Substitutions in an antibody Fv against a HicB family antitoxin

The target was a HicB family antitoxin from a type II toxin-antitoxin system of Gemmatimonadota, possibly a single domain of the protein. Its site was mainly helical, with an exposed tryptophan among acidic and aliphatic side chains, bordered by strands.

Target sequence: MSTKAENINYYMNLPYGERVLREVLEDGSSYYVARVVELEGCTSHGDTPAEALWNLQDAKLLYIETMLEDGLEPPLPRNQAVQRAT

Starting Fv: VH: EVQLLESGGGLVQPGGSLRLSCGASGFTSDDLQMSWVRQAPQKGLEWVSGIILYSNYTNYADSVKGRFTISRDNSRNTVYLQMNSLRAEDTAIYYCAKTIRSKDISSGNGPFDPWGQGTLVTVSS VL: DIVMTQSPDSLAVSLGERATINCKSSQSLLDPYNKKNKLAWYQQKPGQPPKVLISWASTRASGVPDRFSGSGSGTDFTLTINSLQAEDVAVYFCQQIGNLPYTFGQGTRLEIK

Computed backbone of the complex, before any changes:
């Protein structure tokens, strides 16, 4: 496993907050948008809450991968940020 | 190039257990998830379970919830399917398959590519 | 669960002719955000695992001959094999890849007439 893959694996396994909101589309049907709380703009969607959360894992991977490729450190979850500070 | 190899299939009585293994080589940053898909004789394909490779986020078909558990061993690039309380209707060839992702699709999973060669599970009295 | 229904269940086509396989989903597979259809096509030869042919309804996978094409949108999709070759004898499956649980069509057996 490369150093890049090791860094991605580290962040992907951190306990980020994940939230799901129901949205009503123009035709009256529901769609669900999931987001990662600590990763601004990291969202995905699905026809059910479980599906949106499942798809969110792809969005999270892309977000983290892109930040690391740009030489940036992804934000840490609140609990992990506290642990590092101590 | 990812290559997948299943093992652990066999003959078991109803109510029994088996543990399937899927050995993988050559994972890349594009790899997102592994799934188990089964194919019974003269029937179509059924997705059974999936796991996100970078985390232990998992999901299951309703037909196997509470009986099957998918897991992985990071140090071995291996995904497991623990199958408990087996029933005759669980008889099938079990494939492991990798889902690739598309970086230009923010919420979509890609197709299953590649698939392993499969391992036969037979549940009969 | 999204039900995927293929037609026909089997067909026989002469070498060099066109084969057409249809797939219908019980709900739209069009993603409302990216406008892509969440459908894949697979080929399965005897004793082998399925092999991906088409992703996102119409994108040919790497190494798949250009005689294979996918089309359709929403709930109705088509796999077309132009100029059928002997090696194309197989069972073909469609699959929706957007909603859990992922589901497959029942398969279409293609034979040489």
């Amino acid at each position: 496993m490369s150093t890049k893959a090791e860094n991605i694996n580290y962040y992907m396994n951190l306990p980020y907050g994940e939230r799901v909101l129901r949205e009503v589309l123009e035709d009256g049907s529901s769609y669900y948008v999931a987001r990662v709380v600590e990763l601004e703009g990291c969202t995905s969607h699905g026809d059910t809450p479980a599906e949106a959360l499942w798809n969110l894992q792809d969005a999270k991977l892309l977000y983290i991968e892109t930040m690391l490729e740009d030489g940036l450190e992804p934000p840490l979850p609140r609990n992990q940020a506290v642990q590092r500070a101590t | 190039e990812v290559q997948l190899l299943e093992s652990g299939g066999g003959l078991v009585q109803p109510g029994g257990s088996l543990r399937l293994s899927c050995g993988a080589s050559g994972f890349t940053s594009d790899d997102l998830q592994m799934s188990w898909v089964r194919q019974a004789p003269q029937k179509g394909l059924e997705w059974v379970s999936g796991i996100i490779l970078y985390s232990n986020y998992t999901n299951y078909a309703d037909s196997v919830k509470g009986r099957f558990t998918i897991s992985r061993d990071n140090s071995r690039n291996t995904v497991y399917l623990q199958m408990n309380s087996l029933r005759a209707e669980d008889t099938a060839i079990y494939y492991c398959a990798k889902t690739i992702r598309s970086k230009d699709i923010s919420s979509g999973n890609g197709p299953f590519d590649p698939w392993g060669q499969g391992t036969l599970v037979t549940v009969s009295s | 669960d999204i039900v995927m229904t293929q037609s026909p269940d089997s067909l026989a086509v002469s070498l060099g002719e066109r084969a057409t396989i249809n797939c219908k989903s019980s709900q739209s597979l069009l993603d409302p955000y990216n406008k892509k259809n969440k459908l894949a096509w697979y080929q399965q030869k005897p004793g082998q695992p399925p092999k991906v042919l088409i992703s996102w309804a119409s994108t040919r996978a790497s190494g798949v001959p250009d005689r294979f094409s996918g089309s359709g949108s929403g709930t109705d999709f088509t796999l077309t094999i132009n100029s059928l070759q002997a090696e194309d004898v197989a069972v073909y499956f469609c699959q929706q890849i957007g909603n859990l649980p992922y589901t497959f069509g029942q398969g279409t057996r293609l034979e040489i007439k």

All structures and binding effects described here were computed rather than measured. Numbering is sequential along each chain. Antibody residues are marked heavy or light, and unmarked residues belong to the target. Each variant was made from the template, the best design so far, beginning with the starting Fv.

1. Heavy L32→E/L53→P replaced a leucine resting against D58 and another with no steady target contact. The predicted hold was neither firmer nor looser than the template's. Heavy P53 reached L61, but heavy E32 found no partner, and nearby contacts with D58, L62 and E65 lapsed. Gains and losses may have cancelled, and the template was kept.

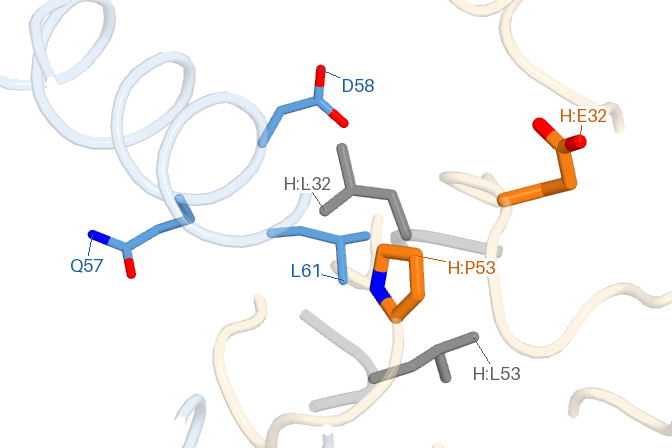
Heavy L32→E/L53→P near target Q57, D58 and L61, with old side chains gray, new ones orange and target residues blue. In every panel, a dashed line is a polar contact in that particular model; only those that persist from model to model count as bonds in the text.

2. Heavy S29→F/T99→D changed a serine hydrogen-bonded to E65 and a threonine without a steady target partner. Predicted binding strength was lower, and the pair was dropped. No reliable pose emerged. Bulk at the first position or added negative charge facing an acidic site could have been responsible.

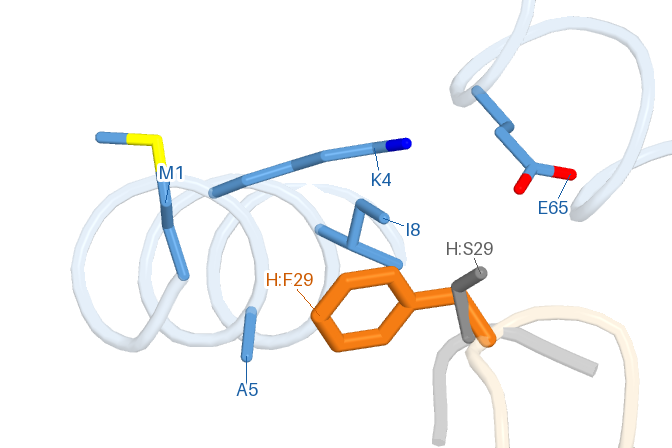
Heavy S29→F beside target K4, A5, I8 and E65.

3. Heavy K103→R exchanged a lysine lying against L62. The modelled association seemed to hold, and the template stayed. The arginine formed a salt bridge with E69, while heavy Y57 bonded to E18 and heavy R101 and G108 to D58. These polar gains may only have repaid the cost of displacing water.

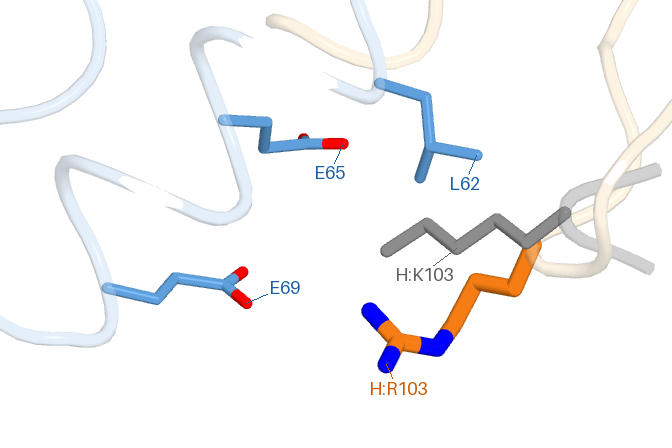
Heavy K103→R with target L62, E65 and E69.

4. Heavy L32→Y/S107→R replaced the leucine on D58 and a serine hydrogen-bonded to H45 and, through its backbone, N55. The complex was predicted to form about as readily, so neither was retained. The tyrosine covered D58 and L61, and the arginine met S44, perhaps offsetting the serine's lost bonds.

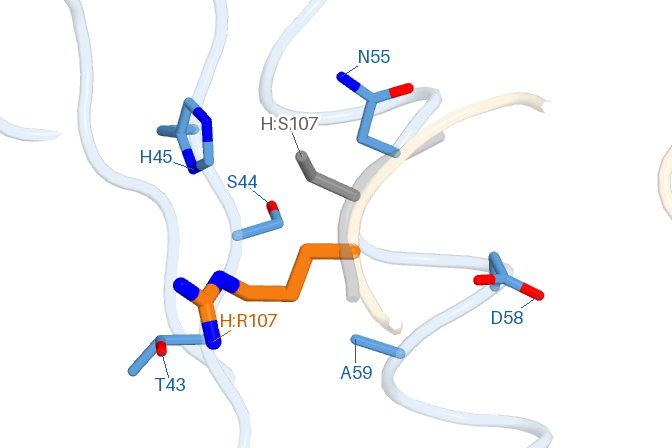
Heavy S107→R among target S44, H45, N55 and D58.

5. Heavy G50→I/G108→R added side chains to glycines that grazed W54 and D58, respectively. The computed binding weakened, and the variant was set aside. Its pose was uncertain, but crowding at either glycine was a plausible cause.

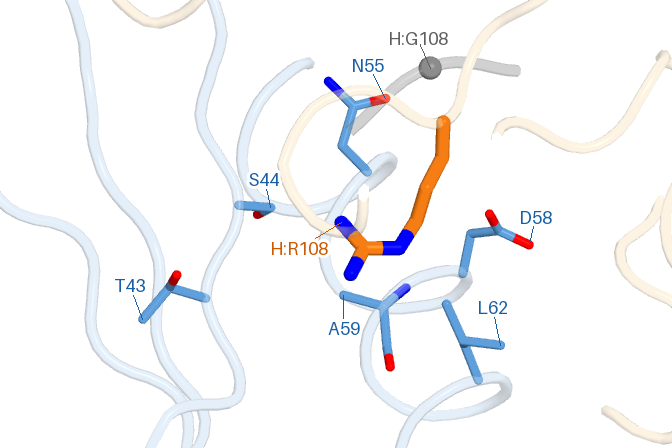
Heavy G108→R near target S44, N55, D58 and L62.

6. Light L100→P altered a leucine that touched W54 and bonded to E51 through its backbone. It was predicted to preserve affinity and was not adopted. Proline, lacking an amide hydrogen, lost the E51 bond but still met W54. A new bond from light N99 to N55 may have compensated.

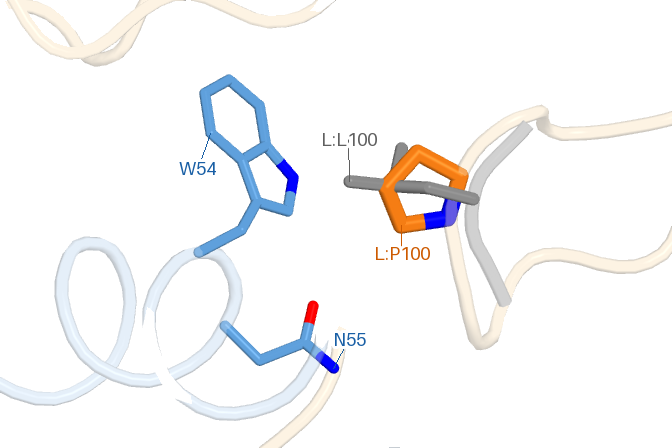
Light L100→P by target W54 and N55, with the old binder laid onto the new pose.

7. Heavy G50→Y/N56→V changed residues in marginal contact with W54 and N13, respectively. The predicted hold was far looser, and the template remained. No dependable pose was available. Both variants enlarging heavy G50 had lost ground, suggesting little room beside W54, although neither isolated that substitution.

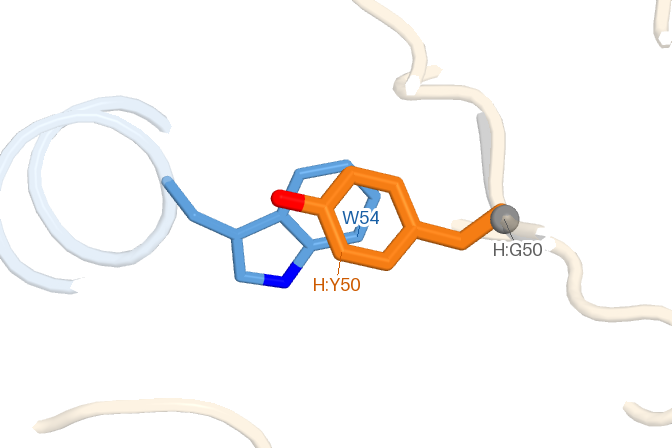
Heavy G50→Y beside target W54, with the variant laid onto the earlier design's pose.

8. Heavy I105→N replaced an isoleucine that only brushed D58. Predicted binding strength was level with the template, which was kept. The asparagine merely skimmed L62, and heavy S29 gained a bond to K4. This loop position probably contributed little directly.

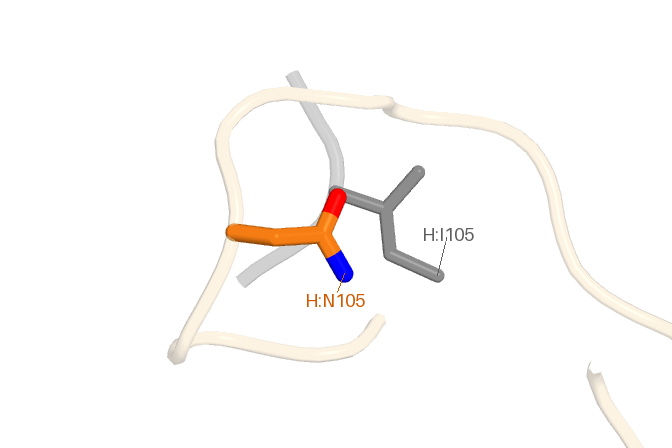
Heavy I105→N, with no target residue close enough to draw.

9. Heavy Y54→S/Y57→W changed two tyrosines, the first lying on I8, N9, M12 and L61, the second on target L53, W54 and Q57. The modelled association deteriorated, and the pair was discarded. With no trustworthy pose, the cause remained open: serine could have uncovered a largely hydrophobic patch, or tryptophan could have fitted poorly.

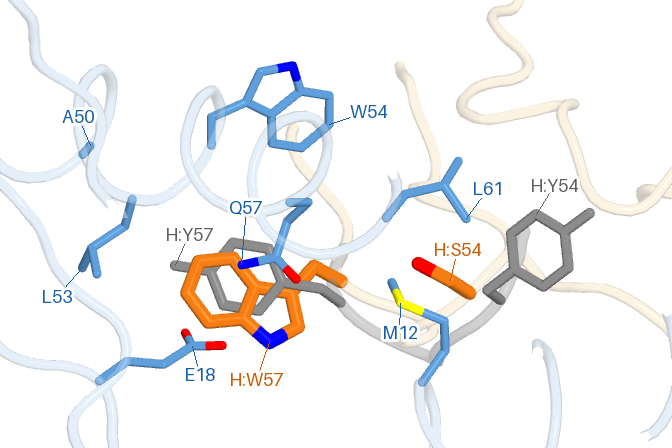
Heavy Y54→S/Y57→W with target M12, L53, W54, Q57 and L61.

10. Heavy R101→V/light P32→F replaced an arginine that touched D58 and paired with E65, and a proline on L25 and Y31. The complex was expected to form about as readily, leaving the template unchanged. Phenylalanine kept the proline's partners, valine scarcely reached D58, and heavy Q33 and R72 gained bonds to D58 and N9. The salt bridge thus appeared dispensable in this combination.

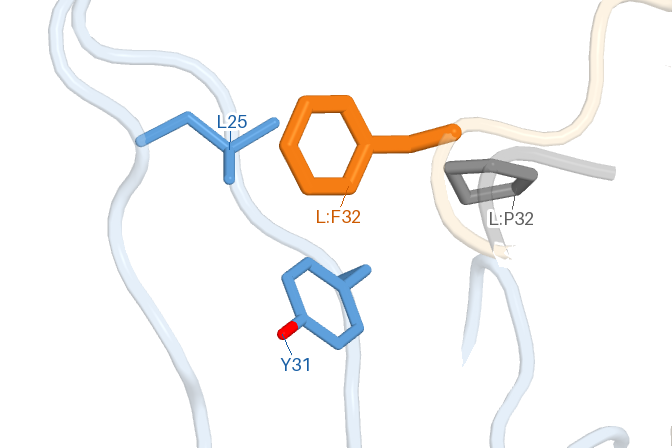
Light P32→F against target L25 and Y31.

11. Heavy Q33→A/R101→W changed a glutamine resting on W54 and the same arginine by D58 and E65. Computed binding weakened greatly, and both were rejected. The new contacts could not be assigned. Lost packing on W54, an ill-fitting indole, or both might have explained the decline.

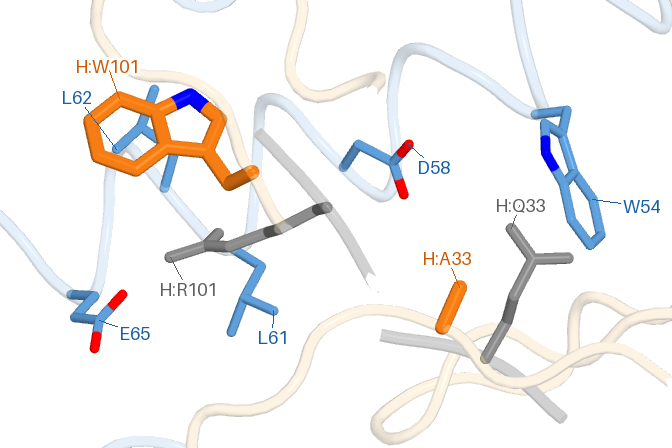
Heavy Q33→A/R101→W near target W54, D58, L61 and E65.

12. Light Y33→R replaced a tyrosine that bonded to E23 and lay against Y31 and H45. The variant was predicted to be affinity-preserving and was not carried forward. Arginine retained the packing without the E23 bond, suggesting that this bond mattered little.

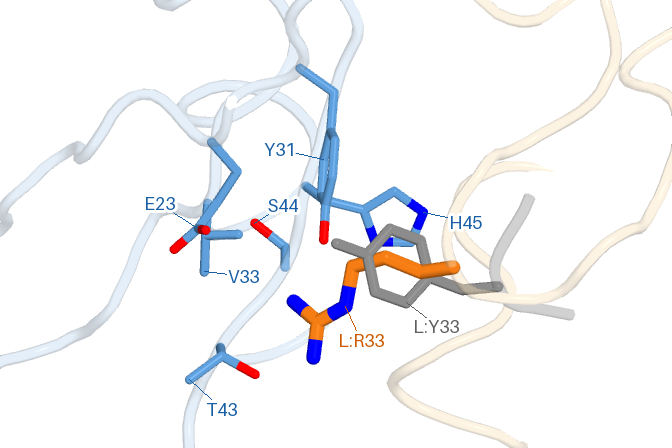
Light Y33→R with target E23, Y31 and H45.

13. Heavy R101→E reversed the charge beside D58 and E65. The predicted hold was looser than that of the template, which stayed. Although no pose was secure, repulsion between carboxylates was the likely cause. Given the valine variant, adding an acid seemed costlier than losing the base.

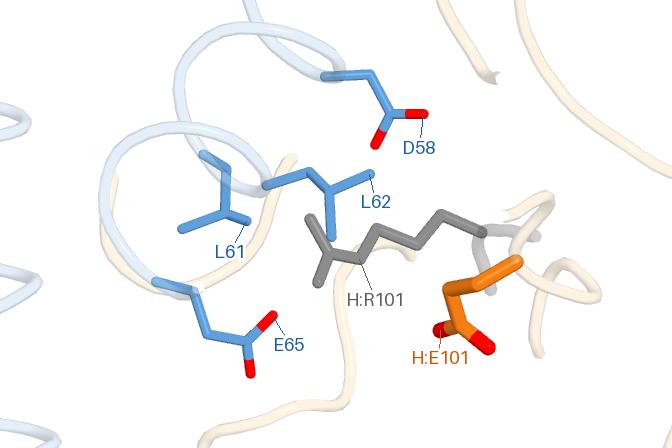
Heavy R101→E beside target D58, L61, L62 and E65.

14. Heavy G108→N enlarged a glycine at the edge of D58. Modelled binding strength seemed level, and the glycine was kept. Asparagine hardly touched D58 either, while heavy R101 and K103 lost their packing. A modest side chain was apparently tolerated here without benefit.

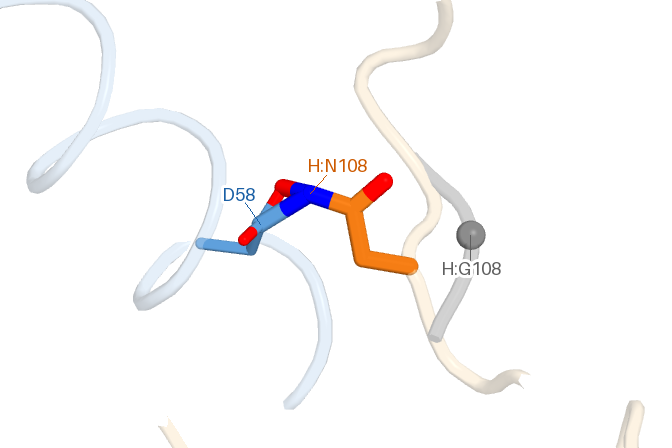
Heavy G108→N next to target D58.

15. Heavy S107→P replaced the serine bonded to H45 and N55. The predicted association improved greatly, and this variant became the template. Proline settled against D58 and A59, and D58 gained a salt bridge from heavy R101 and a backbone bond from heavy G108. Heavy Y57 bonded to E18, while heavy S29 released E65. Because the same polar gains had accompanied heavy K103→R without benefit, proline's own packing or its stiffening of the loop was the likelier explanation.

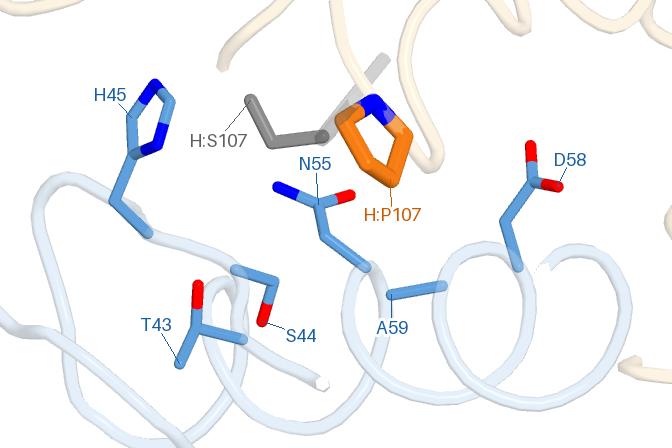
Heavy S107→P among target H45, N55, D58 and A59.

16. Heavy Y57→Q/N109→L changed a tyrosine that bonded to E18 and lay on target W54 and Q57, and an asparagine now only grazing N55. The complex was predicted to form more readily, and both substitutions were kept. The glutamine stayed on W54 and hydrogen-bonded to target Q57, the leucine covered W54 and D58, and heavy P107 shifted onto H45 and N55. Fuller burial of W54 may have helped, but neither substitution was tested alone.

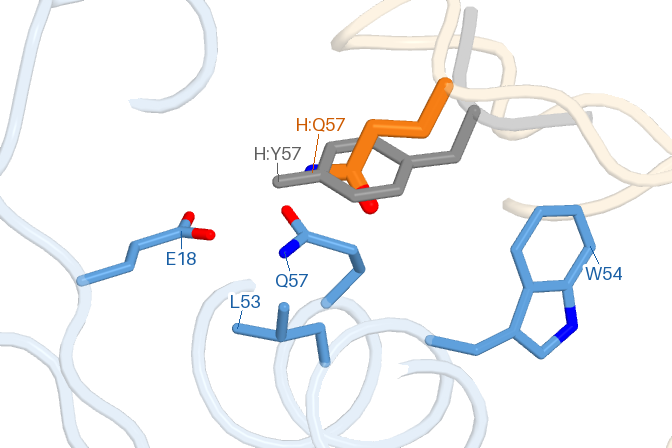
Heavy Y57→Q with target E18, L53, W54 and Q57.

The best design overall carried heavy Y57→Q/S107→P/N109→L. It was predicted to bind far better than the starting Fv, with a confidently modelled interface.

Final Fv: VH: EVQLLESGGGLVQPGGSLRLSCGASGFTSDDLQMSWVRQAPQKGLEWVSGIILYSNQTNYADSVKGRFTISRDNSRNTVYLQMNSLRAEDTAIYYCAKTIRSKDISPGLGPFDPWGQGTLVTVSS VL: DIVMTQSPDSLAVSLGERATINCKSSQSLLDPYNKKNKLAWYQQKPGQPPKVLISWASTRASGVPDRFSGSGSGTDFTLTINSLQAEDVAVYFCQQIGNLPYTFGQGTRLEIK

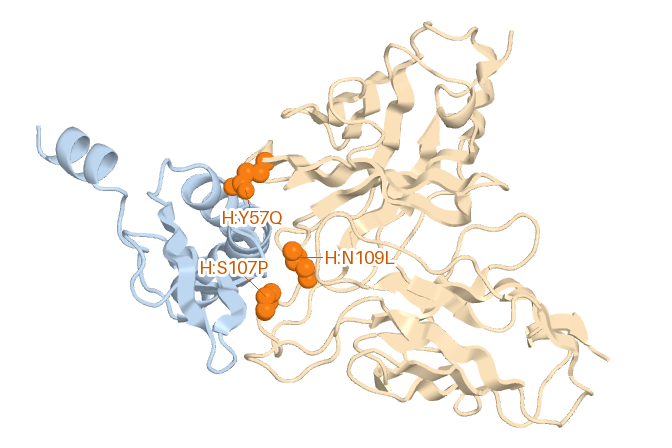
The whole final complex, with the target pale blue, the binder pale orange and the side chains changed from the start as orange spheres.

Taken together, the predictions favored a binder that enclosed W54 with aliphatic and neutral polar groups. Heavy Q33, I52, Q57, N59 and L109 and light L100 surrounded the ring, and light Y102 hydrogen-bonded to it. Aromatic side chains covered the flanks, heavy Y54 on the patch of I8, M12 and L61, and light Y33 on Y31 and H45, where arginine also served. The clearest preference was for proline at heavy 107, next to a backbone bond from heavy G108 to D58. Glutamine at heavy 57 and leucine at heavy 109 were favored as a pair. Basic heavy R101 and K103 complemented D58 and E65, although extra salt bridges alone brought no predicted gain.

The predictions disfavored an acid at heavy 101. Less certainly, since the evidence came from paired substitutions, they argued against bulk at heavy 50 and against shortening heavy Q33 or Y54.